User: The target is the peptidoglycan-binding protein ArfA from the Burkholderia cepacia complex.

Target sequence: MLSERADHTYSQVSVTGFTDSVGSDDYNLALSKRRAESVAAYLKAHGLKTDSLTVTGRGKADPVASNATPEGRATNRRVEISLTR

Starting nanobody, numbered sequentially: QVQLVESGGGLVQAGGSLRLSCAASRRAKIILTAAWFRQAPGKEREFVAKINFVDDSTTYGDSVKGRFTISRDKGKNTVYLQMDSLKPEDTAVYYCAADPNFGYSTLTSAYGYWGQGTQVTVSS

The two are predicted to dock like this:
């Protein structure tokens, strides 16, 4: 983390993985879940505390950029973090 | 809010080196990705380099690959850009950017936090 302040306590944390459109739906669901799990493990190891942690893979769902370009596909390959105190 | 502060810019002759730093200056939300962008006069902001904090993976823009190195210091909450073999074409304002999400994007729209920039001028 850019900030080393480790006192991050939240009531809910959601870690959601996404892919671009390349590959099968099943492959991308599994890949996005593995990415989300890796990020969640990192956060827990670096001081995240929460009453409720949800880790989800959504595969190709919810693109935020065009899948027609390499730059857009790279942008869709992501893990989103939602934090609620 | 996260406040990002760049430093280390200046004037350097072609072939020389500079090291830029980016630090968070107040208590920050979780940040998992940091990047450098640059903007020359009259041009759009261009991706330079990024680092993902979860796995320390890095990506470079084609024009700087092999000459620039992005790195970080976990103990100081600082991201660096080592710039070697500088060319007049590298002259620009260099911006630090960061985001709470983990990702691979090279687009400015994927970064939620931005510094004010530091000038790098490479003379021929």
């Amino acid at each position: 983390m850019l900030s080393e302040r480790a006192d991050h306590t939240y009531s809910q944390v959601s870690v959601t993985g996404f892919t671009d459109s390349v590959g099968s739906d099943d492959y991308n669901l599994a890949l996005s879940k593995r990415r989300a799990e890796s990020v969640a493990a990192y956060l827990k190891a670096h001081g995240l505390k929460t009453d409720s942690l949800t880790v989800t893979g959504r595969g190709k769902a919810d693109p935020v950029a065009s899948n027609a370009t390499p730059e857009g596909r790279a942008t869709n390959r992501r893990v989103e973090i939602s934090l609620t105190r | 809010q996260v406040q990002l502060v760049e430093s280390g810019g200046g004037l350097v002759q072609a072939g020389g080196s500079l090291r830029l730093s980016c630090a968070a200056s107040r208590r920050a939300k979780i940040i998992l990705t940091a990047a450098w962008f640059r903007q020359a006069p009259g041009k759009e902001r261009e991706f330079v380099a990024k680092i993902n904090f979860v796995d320390d993976s890095t990506t470079y823009g084609d024009s700087v690959k092999g000459r620039f190195t992005i790195s970080r210091d976990k103990g100081k909450n600082t991201v660096y850009l080592q710039m070697d073999s500088l060319k007049p074409e590298d002259t620009a304002v260099y911006y630090c950017a960061a985001d709470p999400n983990f990702g691979y994007s090279t687009l400015t729209s994927a970064y939620g936090y931005w510094g004010q920039g530091t000038q790098v001028t490479v003379s021929s």

Expert: Every structure and effect here comes from a computed prediction, with no lab measurement behind it.

User: Tell me whether V54→F affects how the binder binds the target.

Expert: It seems to: predicted binding weakens sharply. In CDR2, V54 rests against target Y42, whereas the phenylalanine variant cannot be placed reliably. The ring may be too bulky here. The starting sequence remains the working design.

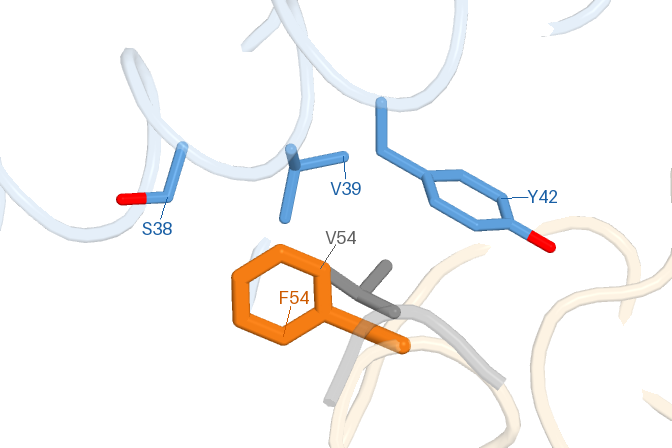
V54→F, with the old side chain gray, the new one orange, and target S38, V39 and Y42 blue. These views use one predicted model apiece and draw its polar contacts as dashes; the text goes by what most predictions agree on, which may be fewer bonds.

User: Give me a call on I30→M with L32→I: keep, cut, or indifferent?

Expert: Cut; modelled binding is far worse. In CDR1, I30 contacts target L43 and L83, while L32 meets target Y42, L43 and I81. The variant has no dependable pose. Both replacements are hydrophobic, so shape probably matters, though neither edit can be blamed alone.

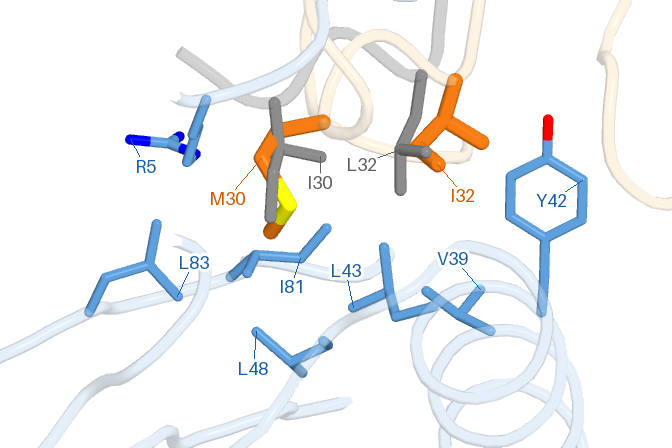
I30→M and L32→I beside target Y42, L43, I81 and L83.

User: Is Y104→T deleterious to binding?

Expert: Yes, it is predicted to be severely deleterious. In CDR3, Y104 lies against target A74 and R77 and forms a backbone hydrogen bond with R77. With threonine, placement becomes uncertain. Its short, branched side chain may suit this spot poorly.

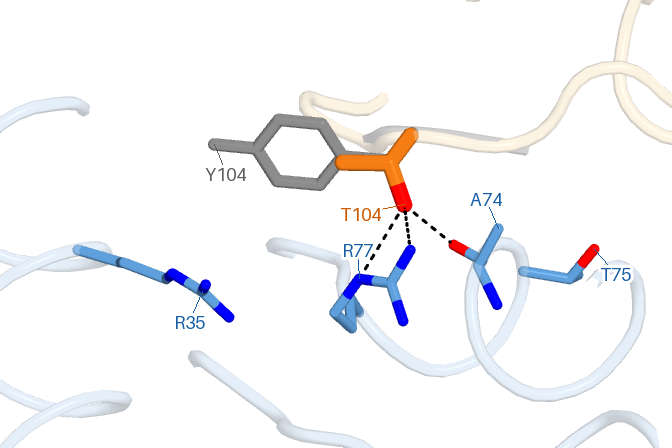
Y104→T near target A74, T75 and R77.

User: Would the I30→Q variant bind more weakly than the working design, or more strongly?

Expert: Much more weakly, by the prediction. I30 nestles against target L43 and L83, and glutamine leaves no convincing pose. A polar amide probably fits badly between these leucines.

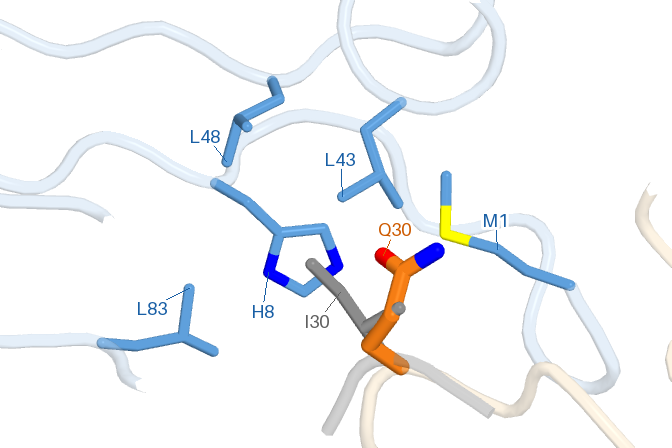
I30→Q overlaid on the earlier design's pose, near target L43, L48 and L83.

User: Does R27→K with S109→R undermine what the working design already does well?

Expert: No, it builds on it: predicted binding improves, and both edits join the working design. CDR1 position 27 trades a faint contact with target D7 for one with S3. In CDR3, S109 has no stable contact, while arginine grazes target V64 and A65. These marginal contacts do not clearly explain the gain.

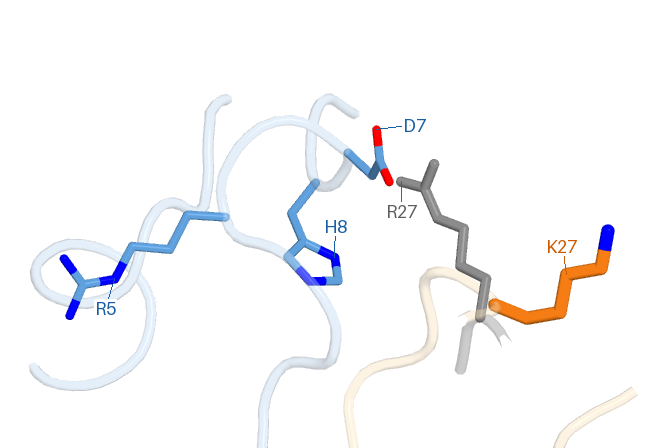
R27→K near target R5, D7 and H8.

User: Tell me whether I30→F, I31→Y and Y104→V together affect binding.

Expert: They seem to: computed binding drops steeply. In the working design, I30 touches target L2, L43 and L83, I31 shares a backbone hydrogen bond with target M1, and Y104 engages target A74 and R77. The variant finds no reliable pose. Crowding in CDR1 or losing the tyrosine could each contribute.

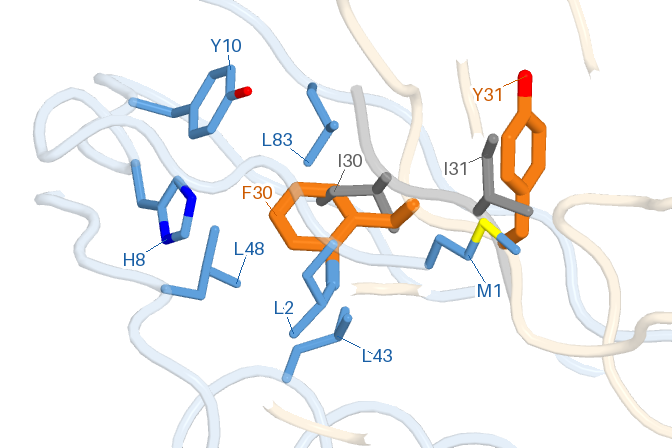
I30→F and I31→Y beside target M1, L2, L43 and L83.

User: Keep, cut, or indifferent on A28→N with V54→Y?

Expert: Cut; expected binding worsens greatly, and the pose is unresolved. CDR1's A28 only brushes target D7, H8, Y10 and R85, whereas V54 sits against target V39 and Y42. A large ring at 54 is again suspect, although the edit at 28 may contribute.

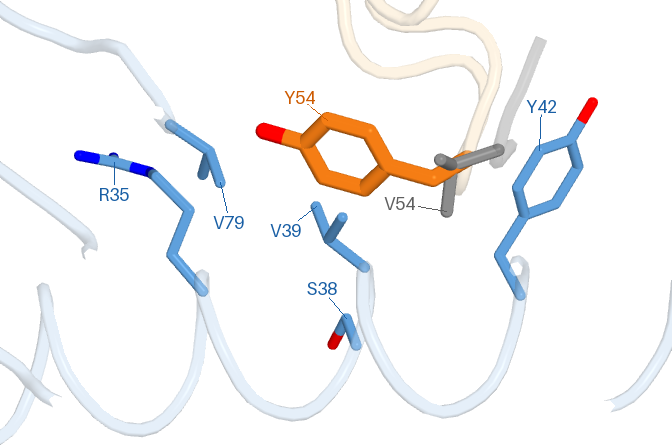
V54→Y near target S38, V39 and Y42.

User: Is S105→D deleterious?

Expert: Yes, strongly so in the prediction. CDR3's S105 sits against target T75 and hydrogen-bonds to it, while the aspartate variant has no trustworthy placement. A larger, charged group that cannot donate a hydrogen bond may be a poor substitute for the hydroxyl.

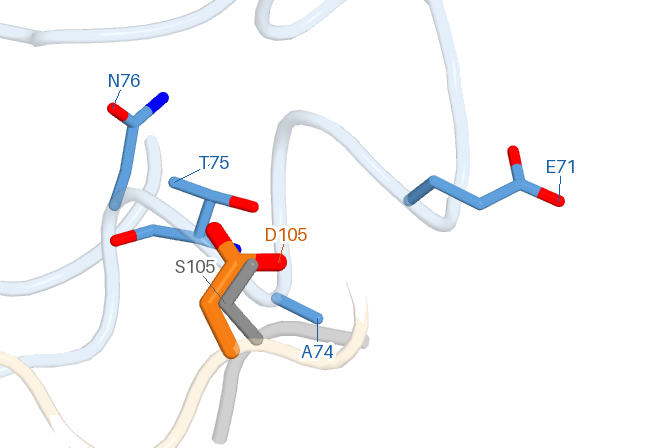
S105→D overlaid on the earlier design's pose, near target E71, A74 and T75.

User: Would the N101→T variant be a weaker binder or a stronger one?

Expert: Far weaker, as modelled. CDR3's N101 contacts target V79 and E80 and hydrogen-bonds to the backbone of target I81. Threonine touches target R78 instead, and binder L32 loses target L43. Asparagine's amide probably supplies reach and geometry that threonine lacks.

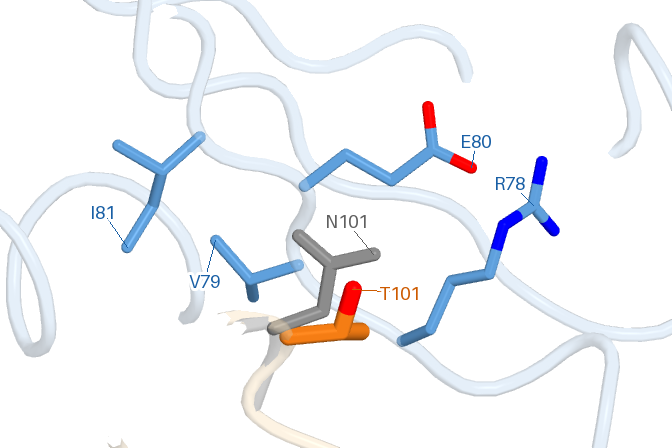
N101→T beside target R78, V79, E80 and I81.

User: Does A28→Y with Y104→L undermine the working design?

Expert: Yes, predicted binding suffers badly. A28's light contacts and Y104's hold on target A74 and R77 give way to an uncertain pose. Leucine may be a poor partner for that arginine, but added bulk at 28 could also matter.

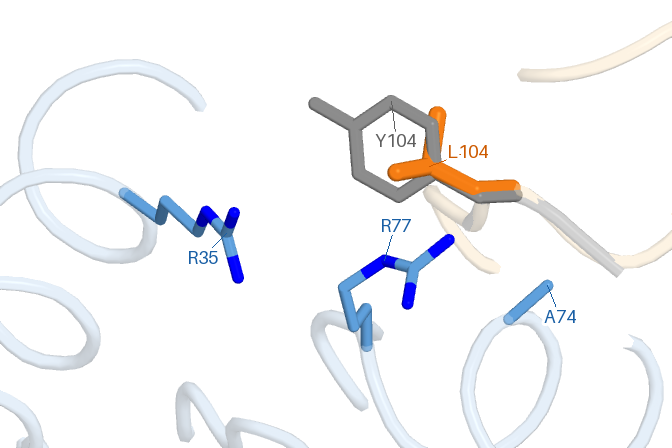
Y104→L near target R35, A74 and R77.

User: Tell me whether combining S105→R, L107→W and R109→L affects binding.

Expert: It appears to: modelled binding is much weaker. Beforehand, S105 bonds to target T75, L107 contacts target E71, and R109 skims target V64 and A65. Afterward, no clear pose emerges. Losing the serine hydroxyl is one plausible cause among these three CDR3 edits.

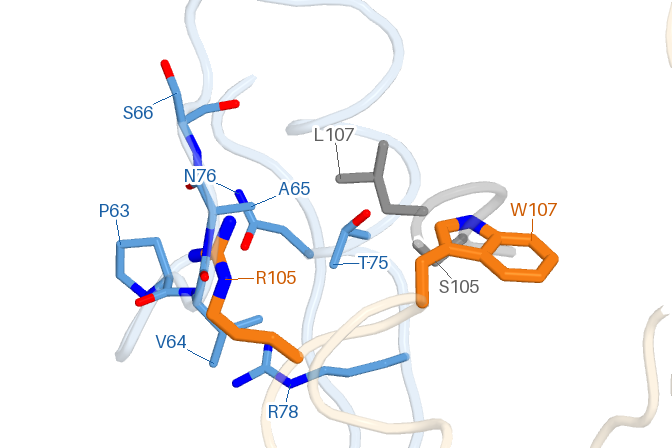
L107→W and S105→R overlaid on the earlier design's pose, near target V64, A65 and T75.

User: What is the call on A28→T with F102→Y?

Expert: Indifferent; predicted binding is about flat, so neither edit is carried forward. At CDR3 position 102, both rings contact target V39 and V79, and the backbone hydrogen bond to V79 persists, which may explain the tolerance. Position 28 stays peripheral. Binder I31 and F53 gain contact with target L2, without evident net benefit.

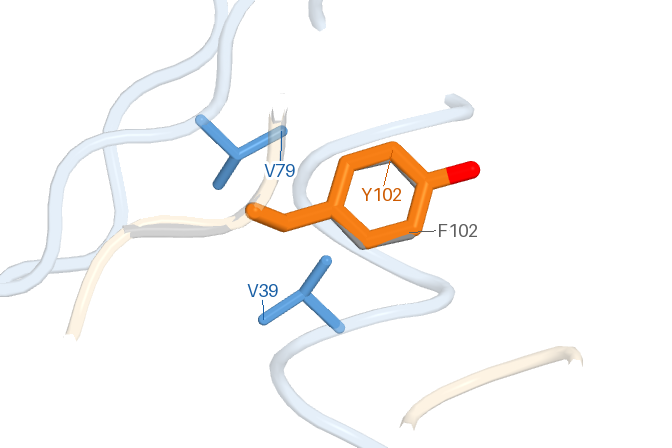
F102→Y beside target V39 and V79.

User: Is L32→I with Y104→I deleterious?

Expert: Yes, the computed loss is large. L32's contacts with target Y42, L43 and I81, and Y104's with target A74 and R77, are replaced by no credible arrangement. Isoleucine branches close to the backbone, which might be awkward at either site.

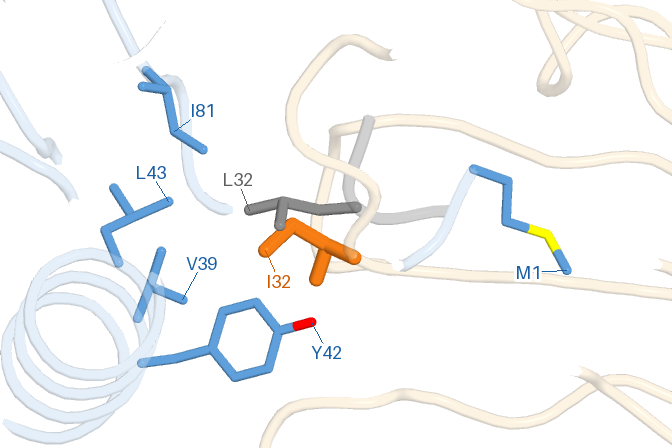
L32→I near target Y42, L43 and I81.

User: Would the Y104→D variant bind more weakly or more strongly?

Expert: More strongly, the prediction suggests, and it becomes the working design. Aspartate retains the contacts with target A74 and R77, including the backbone hydrogen bond, and adds a salt bridge to R77. Binder I31 and F53 also pick up target L2. Arginine can pair with an aromatic ring or a carboxylate, which may explain why tyrosine and aspartate fare better here than threonine.

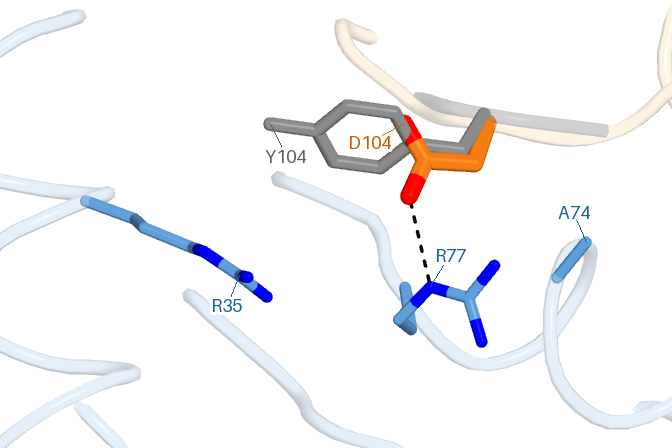
Y104→D beside target R35, A74 and R77.

User: Does L107→P undermine what the working design does well?

Expert: Yes, it is expected to undermine binding severely. L107 now makes only glancing contact with target E71 and T75, yet proline leaves the pose in doubt. Those contacts hardly explain the loss; proline's constrained backbone may distort CDR3.

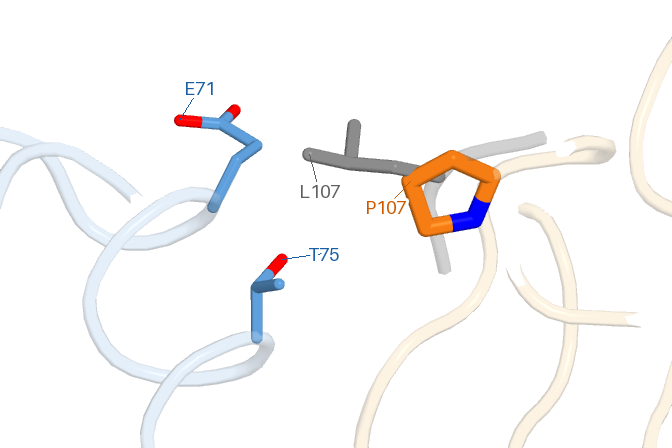
L107→P near target E71 and T75.

User: Tell me whether S105→L affects binding.

Expert: It seems to: predicted binding falls a long way. Leucine loses serine's hydrogen bond to target T75 and scarcely contacts that residue. Binder D104 also stops packing against target R77, although binder R109 gains target A65. Since aspartate fares badly too, this position probably favors a small hydroxyl side chain.

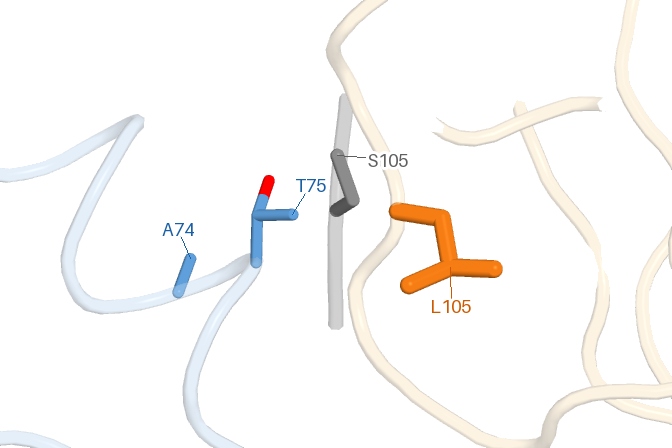
S105→L beside target A74 and T75.

User: Give me a call on K29→E, F53→V and F102→Q together.

Expert: Keep; modelled binding improves, and all three enter the working design. CDR1's E29 lightly touches target L2 and S3, where lysine brushes only S3. CDR2 position 53 moves from target L2 to M1 and Y42. Q102 keeps target V39 and the backbone hydrogen bond to target V79, but no longer packs against V79.

Elsewhere, binder I30 gains target L2, I31 shifts from target L2 to M1, L32 loses target L43, and binder N77 loses target L2. The target's N-terminus may settle more favorably, but no single edit can take the credit.

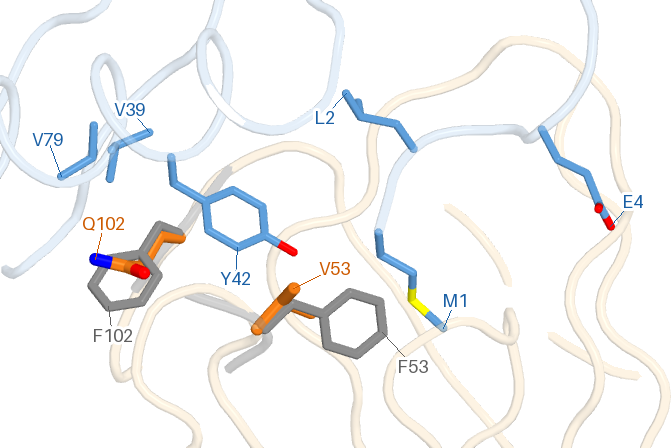
F102→Q and F53→V near target M1, L2, V39, Y42 and V79.

User: Which design is best overall, and what does this target want from a binder?

Expert: The best carries R27→K, K29→E, F53→V, F102→Q, Y104→D and S109→R. It is predicted to bind far better than the start, with a confidently modelled interface.

Final sequence: QVQLVESGGGLVQAGGSLRLSCAASRKAEIILTAAWFRQAPGKEREFVAKINVVDDSTTYGDSVKGRFTISRDKGKNTVYLQMDSLKPEDTAVYYCAADPNQGDSTLTRAYGYWGQGTQVTVSS

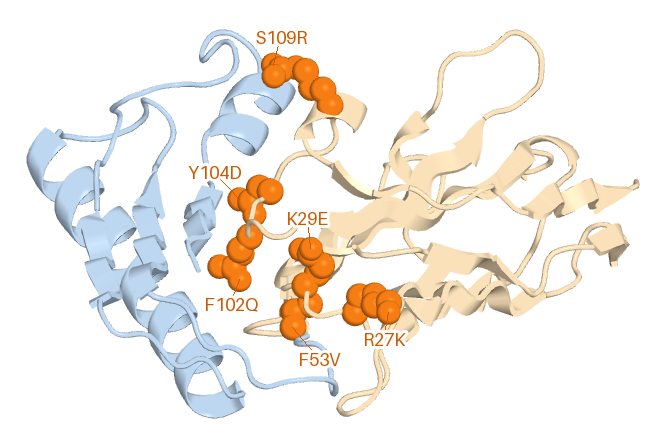
The final complex, with the target pale blue, the binder pale orange, and side chains that differ from the start as orange spheres.

The predictions favor a hydrophobic patch beside a polar CDR3. Binder I30, L32 and V54 supply aliphatic side chains for target V39, Y42, L43, I81 and L83, while binder I31 and V53 meet target M1.

In CDR3, they favor asparagine at 101 for the backbone of target I81, aspartate at 104 for target R77, and serine at 105 for target T75. Positions 102 and 104 pair backbone to backbone with target V79 and R77, and 102 accommodates a ring or glutamine in the combinations tried.

They disfavor a polar amide at 30, a large ring at 54, threonine at 101 or 104, added charge or bulk at 105, and proline at 107. Isoleucine at 32 and aliphatic residues at 104 also look risky, though they appear only alongside other edits.